# Editing a nanobody against a cupin domain-containing protein

The target was a cupin domain-containing protein from Actinomycetes: MPEDNKDGVVMDRCVNAHEVELNPLPLLEHDILAGRPMAAAKILGECGGTEVGVWTLTTGAVRDVEADEVFVVLAGDATVRFQTGESIELAPGAVVRLHEGERTEWEVRSALRKVYVAVG

Starting nanobody, numbered sequentially along the chain: EVQLVESGGGLVQPGGSLRLSCAASGRTLSDLRTAWFRQAPGQEREFVAGIRPVSGSTLYADSVRGRFTNSRDNSKNTLYLQMNSLRAEDTAVYYCAAAHPGRGGNIRNGAFMHYWGQGTLVTVSS

Backbone model:
Amino acid sequence: MPEDNKDGVVMDRCVNAHEVELNPLPLLEHDILAGRPMAAAKILGECGGTEVGVWTLTTGAVRDVEADEVFVVLAGDATVRFQTGESIELAPGAVVRLHEGERTEWEVRSALRKVYVAVG
Amino acid sequence: EVQLVESGGGLVQPGGSLRLSCAASGRTLSDLRTAWFRQAPGQEREFVAGIRPVSGSTLYADSVRGRFTNSRDNSKNTLYLQMNSLRAEDTAVYYCAAAHPGRGGNIRNGAFMHYWGQGTLVTVSS
């Protein structure tokens, strides 16, 4: 086959997002603002050009540049601050819309776990 | 540290073919979003082709669809771009790029790429 193309969603039909084993994501030293946060994630699959996955960030503070995404918080306690001055408090059940290119700072007080759907 | 090294560029006549390679070290390519970009003189770098890590789905810019085929050989940790039916407008420096999975980001947008190769020049000329 001239291209390695697969249609539709490529993931298990059902997974428990609380229990998915995640792989460490490196954080660049200059993106760490406080503490010793650790990030991890697992891509579960894709749907319609979007990436579906689970992401975690432990206690600490980081800066980031966001993708075009929606996420739902499964666990944790954190504040995300936008370069515009807006901030959002994160707790289980929060559903948040992020736009590509937004500059953010994440202050995590209790390890954050989210399911995200993002343009991948 | 992920390192990417392109090879296979050169001079080719219109209608000809070339196969570019991108050898990776430091991390398995199947764990990364990977893509080819190109930059012609005086122009911005543009997306050419990409591979999503989990699904293995391939994407192509409209200008190359049907002529270029990207692929990945995991045993050699190498990304390939087979370029057929080459045209003068395909002349550019071609770059392979990679990004960490699980951060989101548009694979077509070079601003989300974390690692870049040095580039390999493709010249399509009579």
């Amino acid at each position: 086959m001239p291209e390695d193309n697969k249609d539709g969603v490529v993931m298990d039909r059902c997974v428990n997002a609380h229990e998915v084993e995640l792989n460490p994501l490196p954080l660049l030293e200059h993106d760490i603002l406080a503490g010793r946060p650790m990030a991890a994630a697992k891509i579960l699959g894709e749907c319609g050009g979007t990436e579906v996955g689970v992401w975690t960030l432990t206690t600490g503070a980081v800066r980031d540049v966001e993708a075009d995404e929606v996420f739902v918080v499964l666990a944790g306690d954190a504040t995300v601050r936008f370069q515009t001055g807006e901030s959002i408090e994160l707790a289980p059940g929060a559903v948040v819309r992020l736009h590509e290119g937004e500059r953010t700072e994440w202050e995590v007080r209790s390890a954050l776990r989210k399911v995200y759907v993002a343009v991948g | 540290e992920v390192q990417l090294v392109e090879s296979g560029g050169g001079l080719v006549q219109p209608g000809g073919s070339l196969r570019l390679s991108c050898a990776a070290s430091g991390r398995t390519l199947s764990d990364l979003r990977t893509a080819w970009f190109r930059q012609a003189p005086g122009q911005e770098r543009e997306f050419v082709a990409g591979i999503r890590p989990v699904s293995g789905s391939t994407l192509y810019a409209d200008s190359v669809r049907g002529r270029f085929t990207n692929s990945r050989d995991n045993s050699k940790n190498t990304l390939y771009l087979q370029m057929n039916s080459l045209r003068a407008e395909d002349t550019a420096v071609y770059y392979c790029a990679a990004a960490h999975p699980g951060r989101g980001g548009n694979i077509r947008n070079g601003a989300f790429m974390h690692y870049w190769g040095q580039g390999t020049l493709v010249t399509v000329s009579s």

All structures and binding outcomes here were computed, not measured.

## CDR2 and the start of CDR3

Put simply, Arg52Tyr with Ser55Ala in CDR2 made the first candidate stick far less tightly in the prediction than the starting design. Ser55 had hydrogen-bonded to target Glu46, while Arg52 had grazed target Glu46, Gly49 and Gly120. No reliable pose emerged, but removing a hydroxyl and a positive charge beside a carboxylate was a plausible cause.

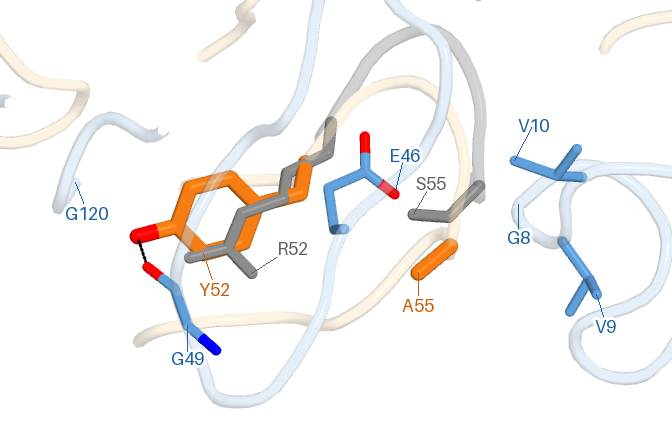
Arg52Tyr and Ser55Ala near target Glu46, Gly49 and Gly120, with old side chains gray, new ones orange and target residues blue. The close-ups each come from a single predicted structure, whose polar contacts are dashed; the text goes by what most predictions agree on, which may be fewer bonds.

Per the model, Ser57Tyr probably lowered affinity. The serine had brushed target Lys6 and Glu46, whereas the tyrosine lay against target Asn5 and Lys6, and binder Gly102 gained a backbone hydrogen bond to target Tyr116. These added contacts did not explain the loss.

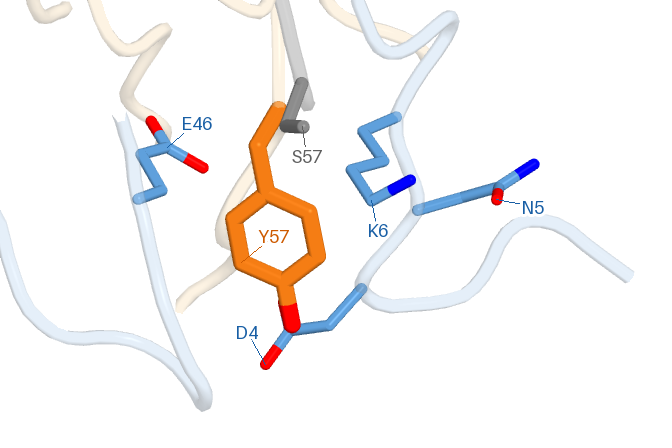
Ser57Tyr with target Asn5, Lys6 and Glu46.

Under Gly56Ser in CDR2 plus Pro101Ser and Gly102Thr in CDR3, predicted affinity fell sharply. Gly56 had made no stable contact, Pro101 had rested on target Ile43, and Gly102 had skimmed target Leu25, Trp55, Tyr116 and their neighbors. The candidate could not be placed reliably. Serine may have suited the hydrophobic Ile43 poorly, or threonine may have crowded the loop.

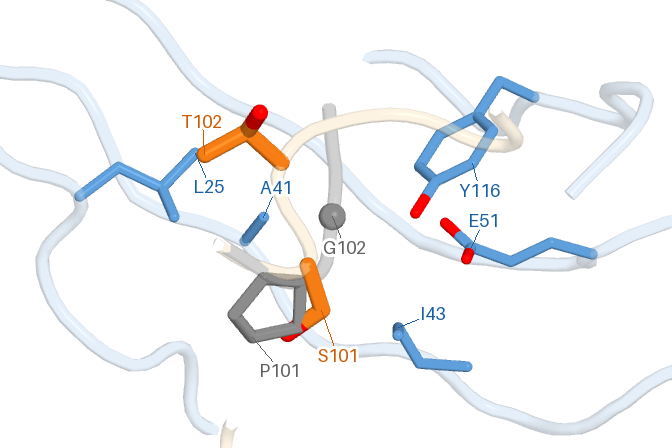
Gly102Thr and Pro101Ser laid onto the earlier design's pose, with target Leu25, Ile43, Glu51 and Tyr116.

Following Ser57Arg, His100Tyr and Gly105Thr, the target was expected to be bound worse than by the starting design. Ser57 had been peripheral, but in CDR3 His100 had leaned on target Leu25 and Pro26, and Gly105 had shared a backbone hydrogen bond with target Val119. A branched threonine might have disturbed that close approach, though there was no trustworthy pose to check.

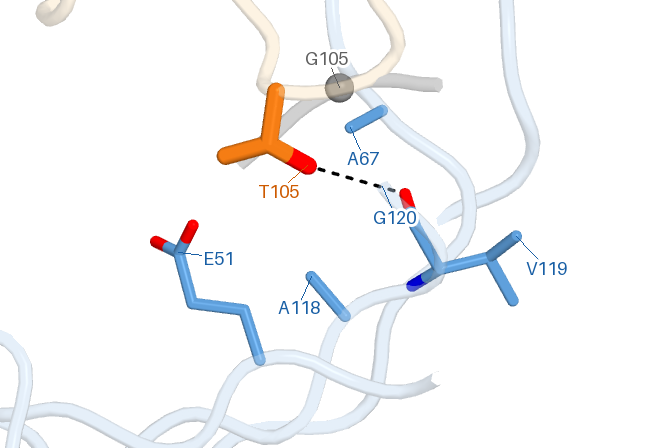
Gly105Thr with target Ala118, Val119 and Gly120.

## CDR1 and target Glu51

The binder with Arg33Lys in CDR1 was a stronger predicted hit and became the best design so far. Lysine kept the salt bridge to target Glu51. New hydrogen bonds joined binder Arg52 to the backbone of target Gly120, and the backbones of binder Gly102 and Gly104 to target Tyr116 and Glu51, respectively. The smaller charged group may have let nearby loops settle closer.

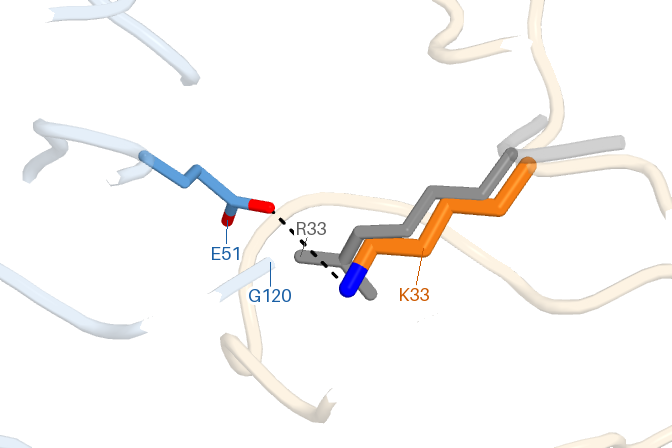
Arg33Lys with target Glu51 and Gly120.

## CDR3 and the edge of CDR2

The modelled outcome of adding Gly56Leu, His100Phe and Ala111Ile was a gain in binding, and all three were carried forward. Phe100 covered target Leu25 and Pro26, where histidine had by then reached only Pro26. Positions 56 and 111 had lacked stable contacts; now Leu56 grazed target Asp4 and Asp7, and Ile111 joined binder Phe112 on target Val65.

The extra hydrophobic contact apparently outweighed losing the Lys33 salt bridge and Gly102 hydrogen bond to target Glu51, along with Pro101's contact with target Ile43. No single edit could be credited.

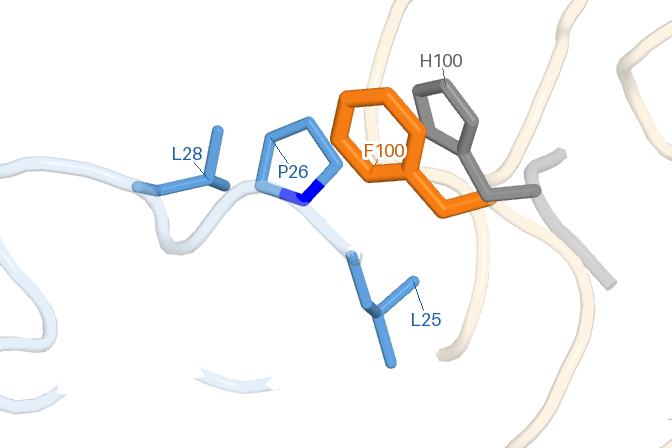
His100Phe with target Leu25, Pro26 and Leu28.

In short, Gly105Ala with Ile111Val made the modelled binder stick far less tightly. Position 105 lost its backbone bond to target Val119, and the shorter Val111 no longer reached target Val65. Binder Arg103, Gly104 and Asn106 also lost contacts, although those given up in the previous candidate returned. Adding one methyl group and removing another seemed to have shifted much of CDR3.

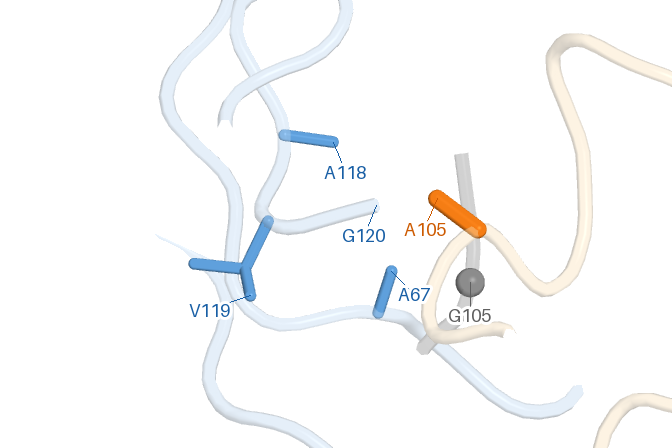
Gly105Ala with target Ala67, Ala118, Val119 and Gly120.

According to the model, Thr58Tyr, Phe100Asp and Arg103Leu probably cut affinity severely. Thr58 in CDR2 had held no stable contact. Arg103, however, had lain against target Leu25 and Trp55, formed a salt bridge with target Asp64, and bonded through its backbone to target Glu51 and Tyr116. No dependable pose resulted. Likely liabilities were the missing positive charge and an aspartate replacing the ring on nonpolar target Leu25 and Pro26.

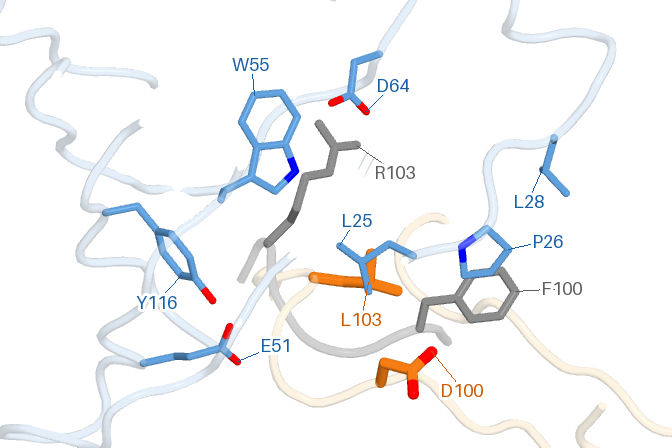
Arg103Leu and Phe100Asp with target Leu25, Pro26, Trp55 and Asp64.

Under Thr58Ile, computed affinity held steady, and the edit was not kept. Neither side chain engaged the target consistently, so the added hydrophobic surface presumably had nothing to cover.

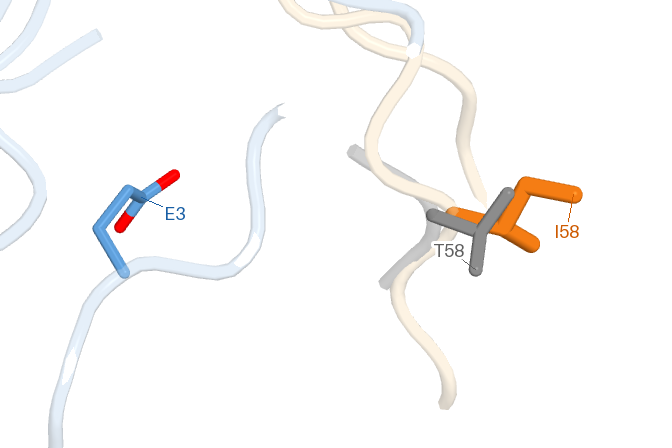
Thr58Ile with target Glu3.

Following Thr58Ser, the target was predicted to be bound about as well as by the best design so far. Serine just reached target Asp4, and binder Gly102 regained its backbone bond to target Glu51, without evident benefit. Thr58 stayed.

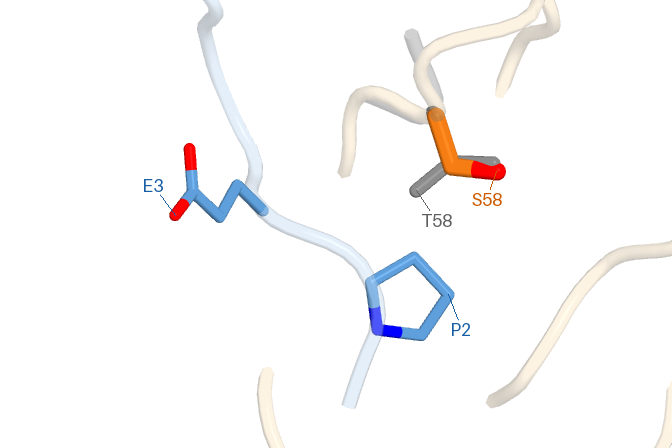
Thr58Ser with target Pro2 and Glu3.

## Around the target's C-terminal end and Ile43

The binder with Gly104Pro and Asn106Pro in CDR3 was a far weaker predicted hit. Asn106 had hydrogen-bonded to target Glu100 and paired backbones with target Val119, whereas Pro106 merely rested on target Glu100 and Gly120. Pro104 traded glycine's bond to target Glu51 for contact with target Tyr116.

Binder Gly105 also lost its bond to target Val119 and binder Arg103 left target Leu25, although the Lys33 salt bridge returned. Proline has neither a backbone NH nor a polar side chain, which may have made it a poor substitute in this hydrogen-bonded stretch.

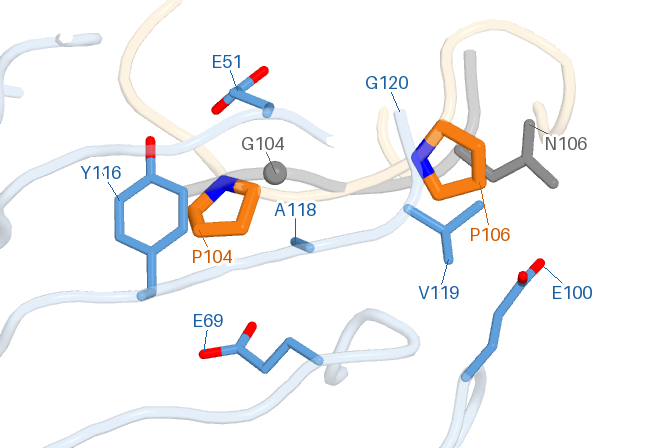
Gly104Pro and Asn106Pro with target Glu51, Glu100, Tyr116 and Val119.

The computed outcome of Arg52Met, Phe100Lys and Asn106Asp was a large loss of binding. With no reliable pose, each edit remained a suspect. Methionine could not replace arginine's hydrogen bond to the backbone of target Gly120, lysine put a charge where a ring had covered target Leu25 and Pro26, and aspartate may have repelled target Glu100, the asparagine's partner.

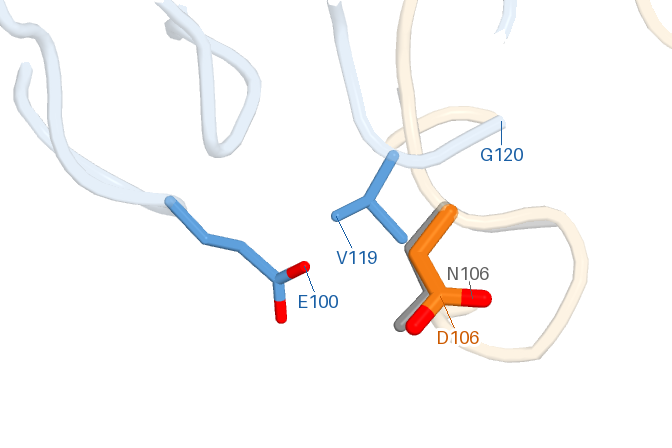
Asn106Asp with target Glu100, Val119 and Gly120.

Put simply, Pro101Leu with Gly104Pro made the binder stick more tightly in the model, and this became the best design so far. Leu101 settled on target Ile43, which proline had only brushed. Pro104 gave up glycine's bond to target Glu51 and lay against target Glu69 and Tyr116, while binder Val54 gained contact with target Gly45 and Glu46.

Binder Gly105 again lost its bond to target Val119, so that bond appeared dispensable. Because Gly104Pro was tolerated here, Asn106Pro, or its pairing with Pro104, became the likelier cause of the double-proline loss.

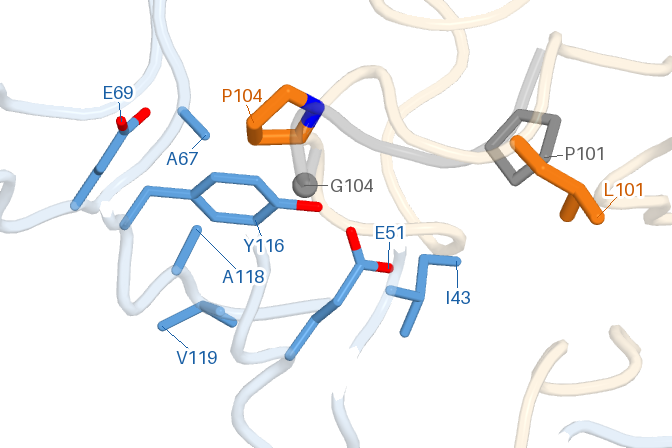
Gly104Pro and Pro101Leu with target Ile43, Glu69 and Tyr116.

Per the model, Arg52Val with Leu101Trp probably reduced affinity. Arg52 had lain along target Glu46 and Gly49 and hydrogen-bonded to the backbones of target Gly49 and Gly120; valine kept none of this. Binder Ser55 lost its bonds to target Glu46, and binder Pro53 left target Ile43. Trp101 still covered that isoleucine, so the damage seemed centered on CDR2, whether from losing arginine or from crowding by tryptophan.

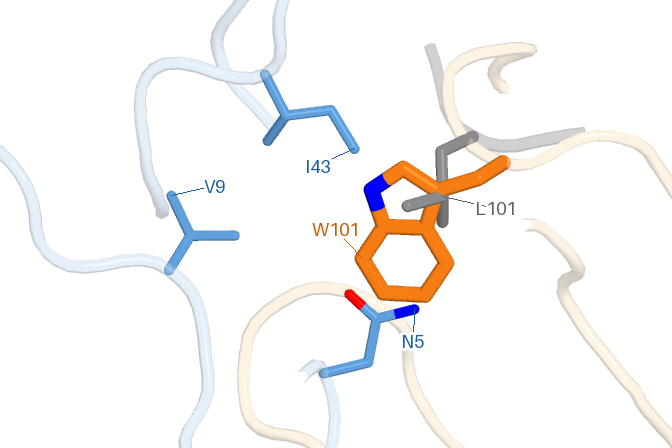
Leu101Trp with target Asn5, Val9 and Ile43.

## The target loops at Asp7 and Leu25

Under Leu56Arg and Phe100His, predicted affinity went down. Arg56 touched target Asp7 and Gly8 as leucine had, gaining no salt bridge. His100 kept target Pro26 but lost target Leu25, consistent with that patch preferring a less polar ring. Elsewhere, binder Pro104 moved from target Glu69 to Ala118, and binder Pro53 and Ile107 left target Ile43 and Gly120, respectively.

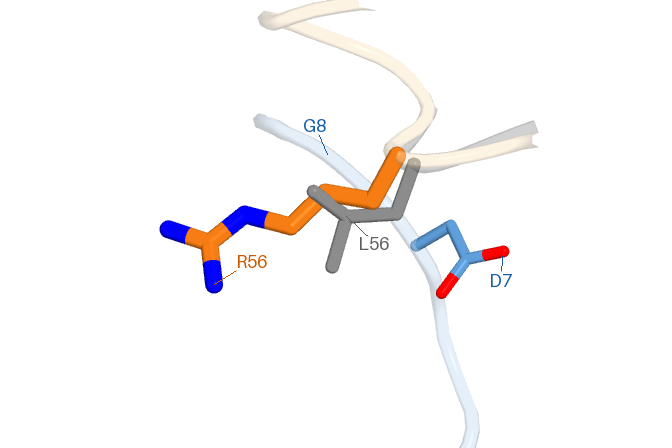
Leu56Arg with target Asp7 and Gly8.

## The whole interface

The best design overall carried Arg33Lys, Gly56Leu, His100Phe, Pro101Leu, Gly104Pro and Ala111Ile. It was predicted to bind far better than the starting nanobody, with a confidently modelled interface.

Its sequence: EVQLVESGGGLVQPGGSLRLSCAASGRTLSDLKTAWFRQAPGQEREFVAGIRPVSLSTLYADSVRGRFTNSRDNSKNTLYLQMNSLRAEDTAVYYCAAAFLGRPGNIRNGIFMHYWGQGTLVTVSS

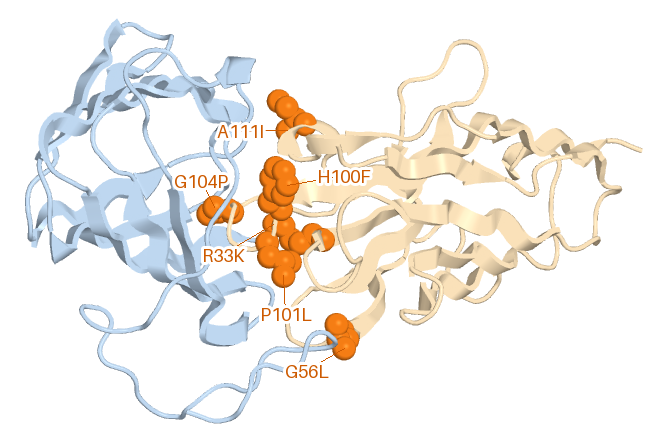
The final complex, with the target pale blue, the binder pale orange and side chains that differ from the start as orange spheres.

The predictions favored hydrophobic CDR3 side chains on the target's nonpolar patches: Phe100 on target Leu25 and Pro26, Leu101 on target Ile43, Pro104 on target Tyr116, and Ile111 and Phe112 around target Val65. The edits among these arrived in groups, so their individual shares remained uncertain.

Around them, the predictions favored positive charges and hydrogen-bond donors facing acidic residues and exposed backbone. Arg103 paired with target Asp64, Asn106 and Asn109 with target Glu100, Ser55 with target Glu46, and Arg52 with target Gly49 and Gly120. Lysine was preferred to arginine at binder position 33, while position 58 accepted threonine, serine or isoleucine.

The predictions argued against tyrosine at binder position 57. On the weaker evidence of combined edits, they also favored avoiding a charge at position 100, anything larger than glycine at 105, and any of the tested replacements for Arg52, Arg103 or Asn106.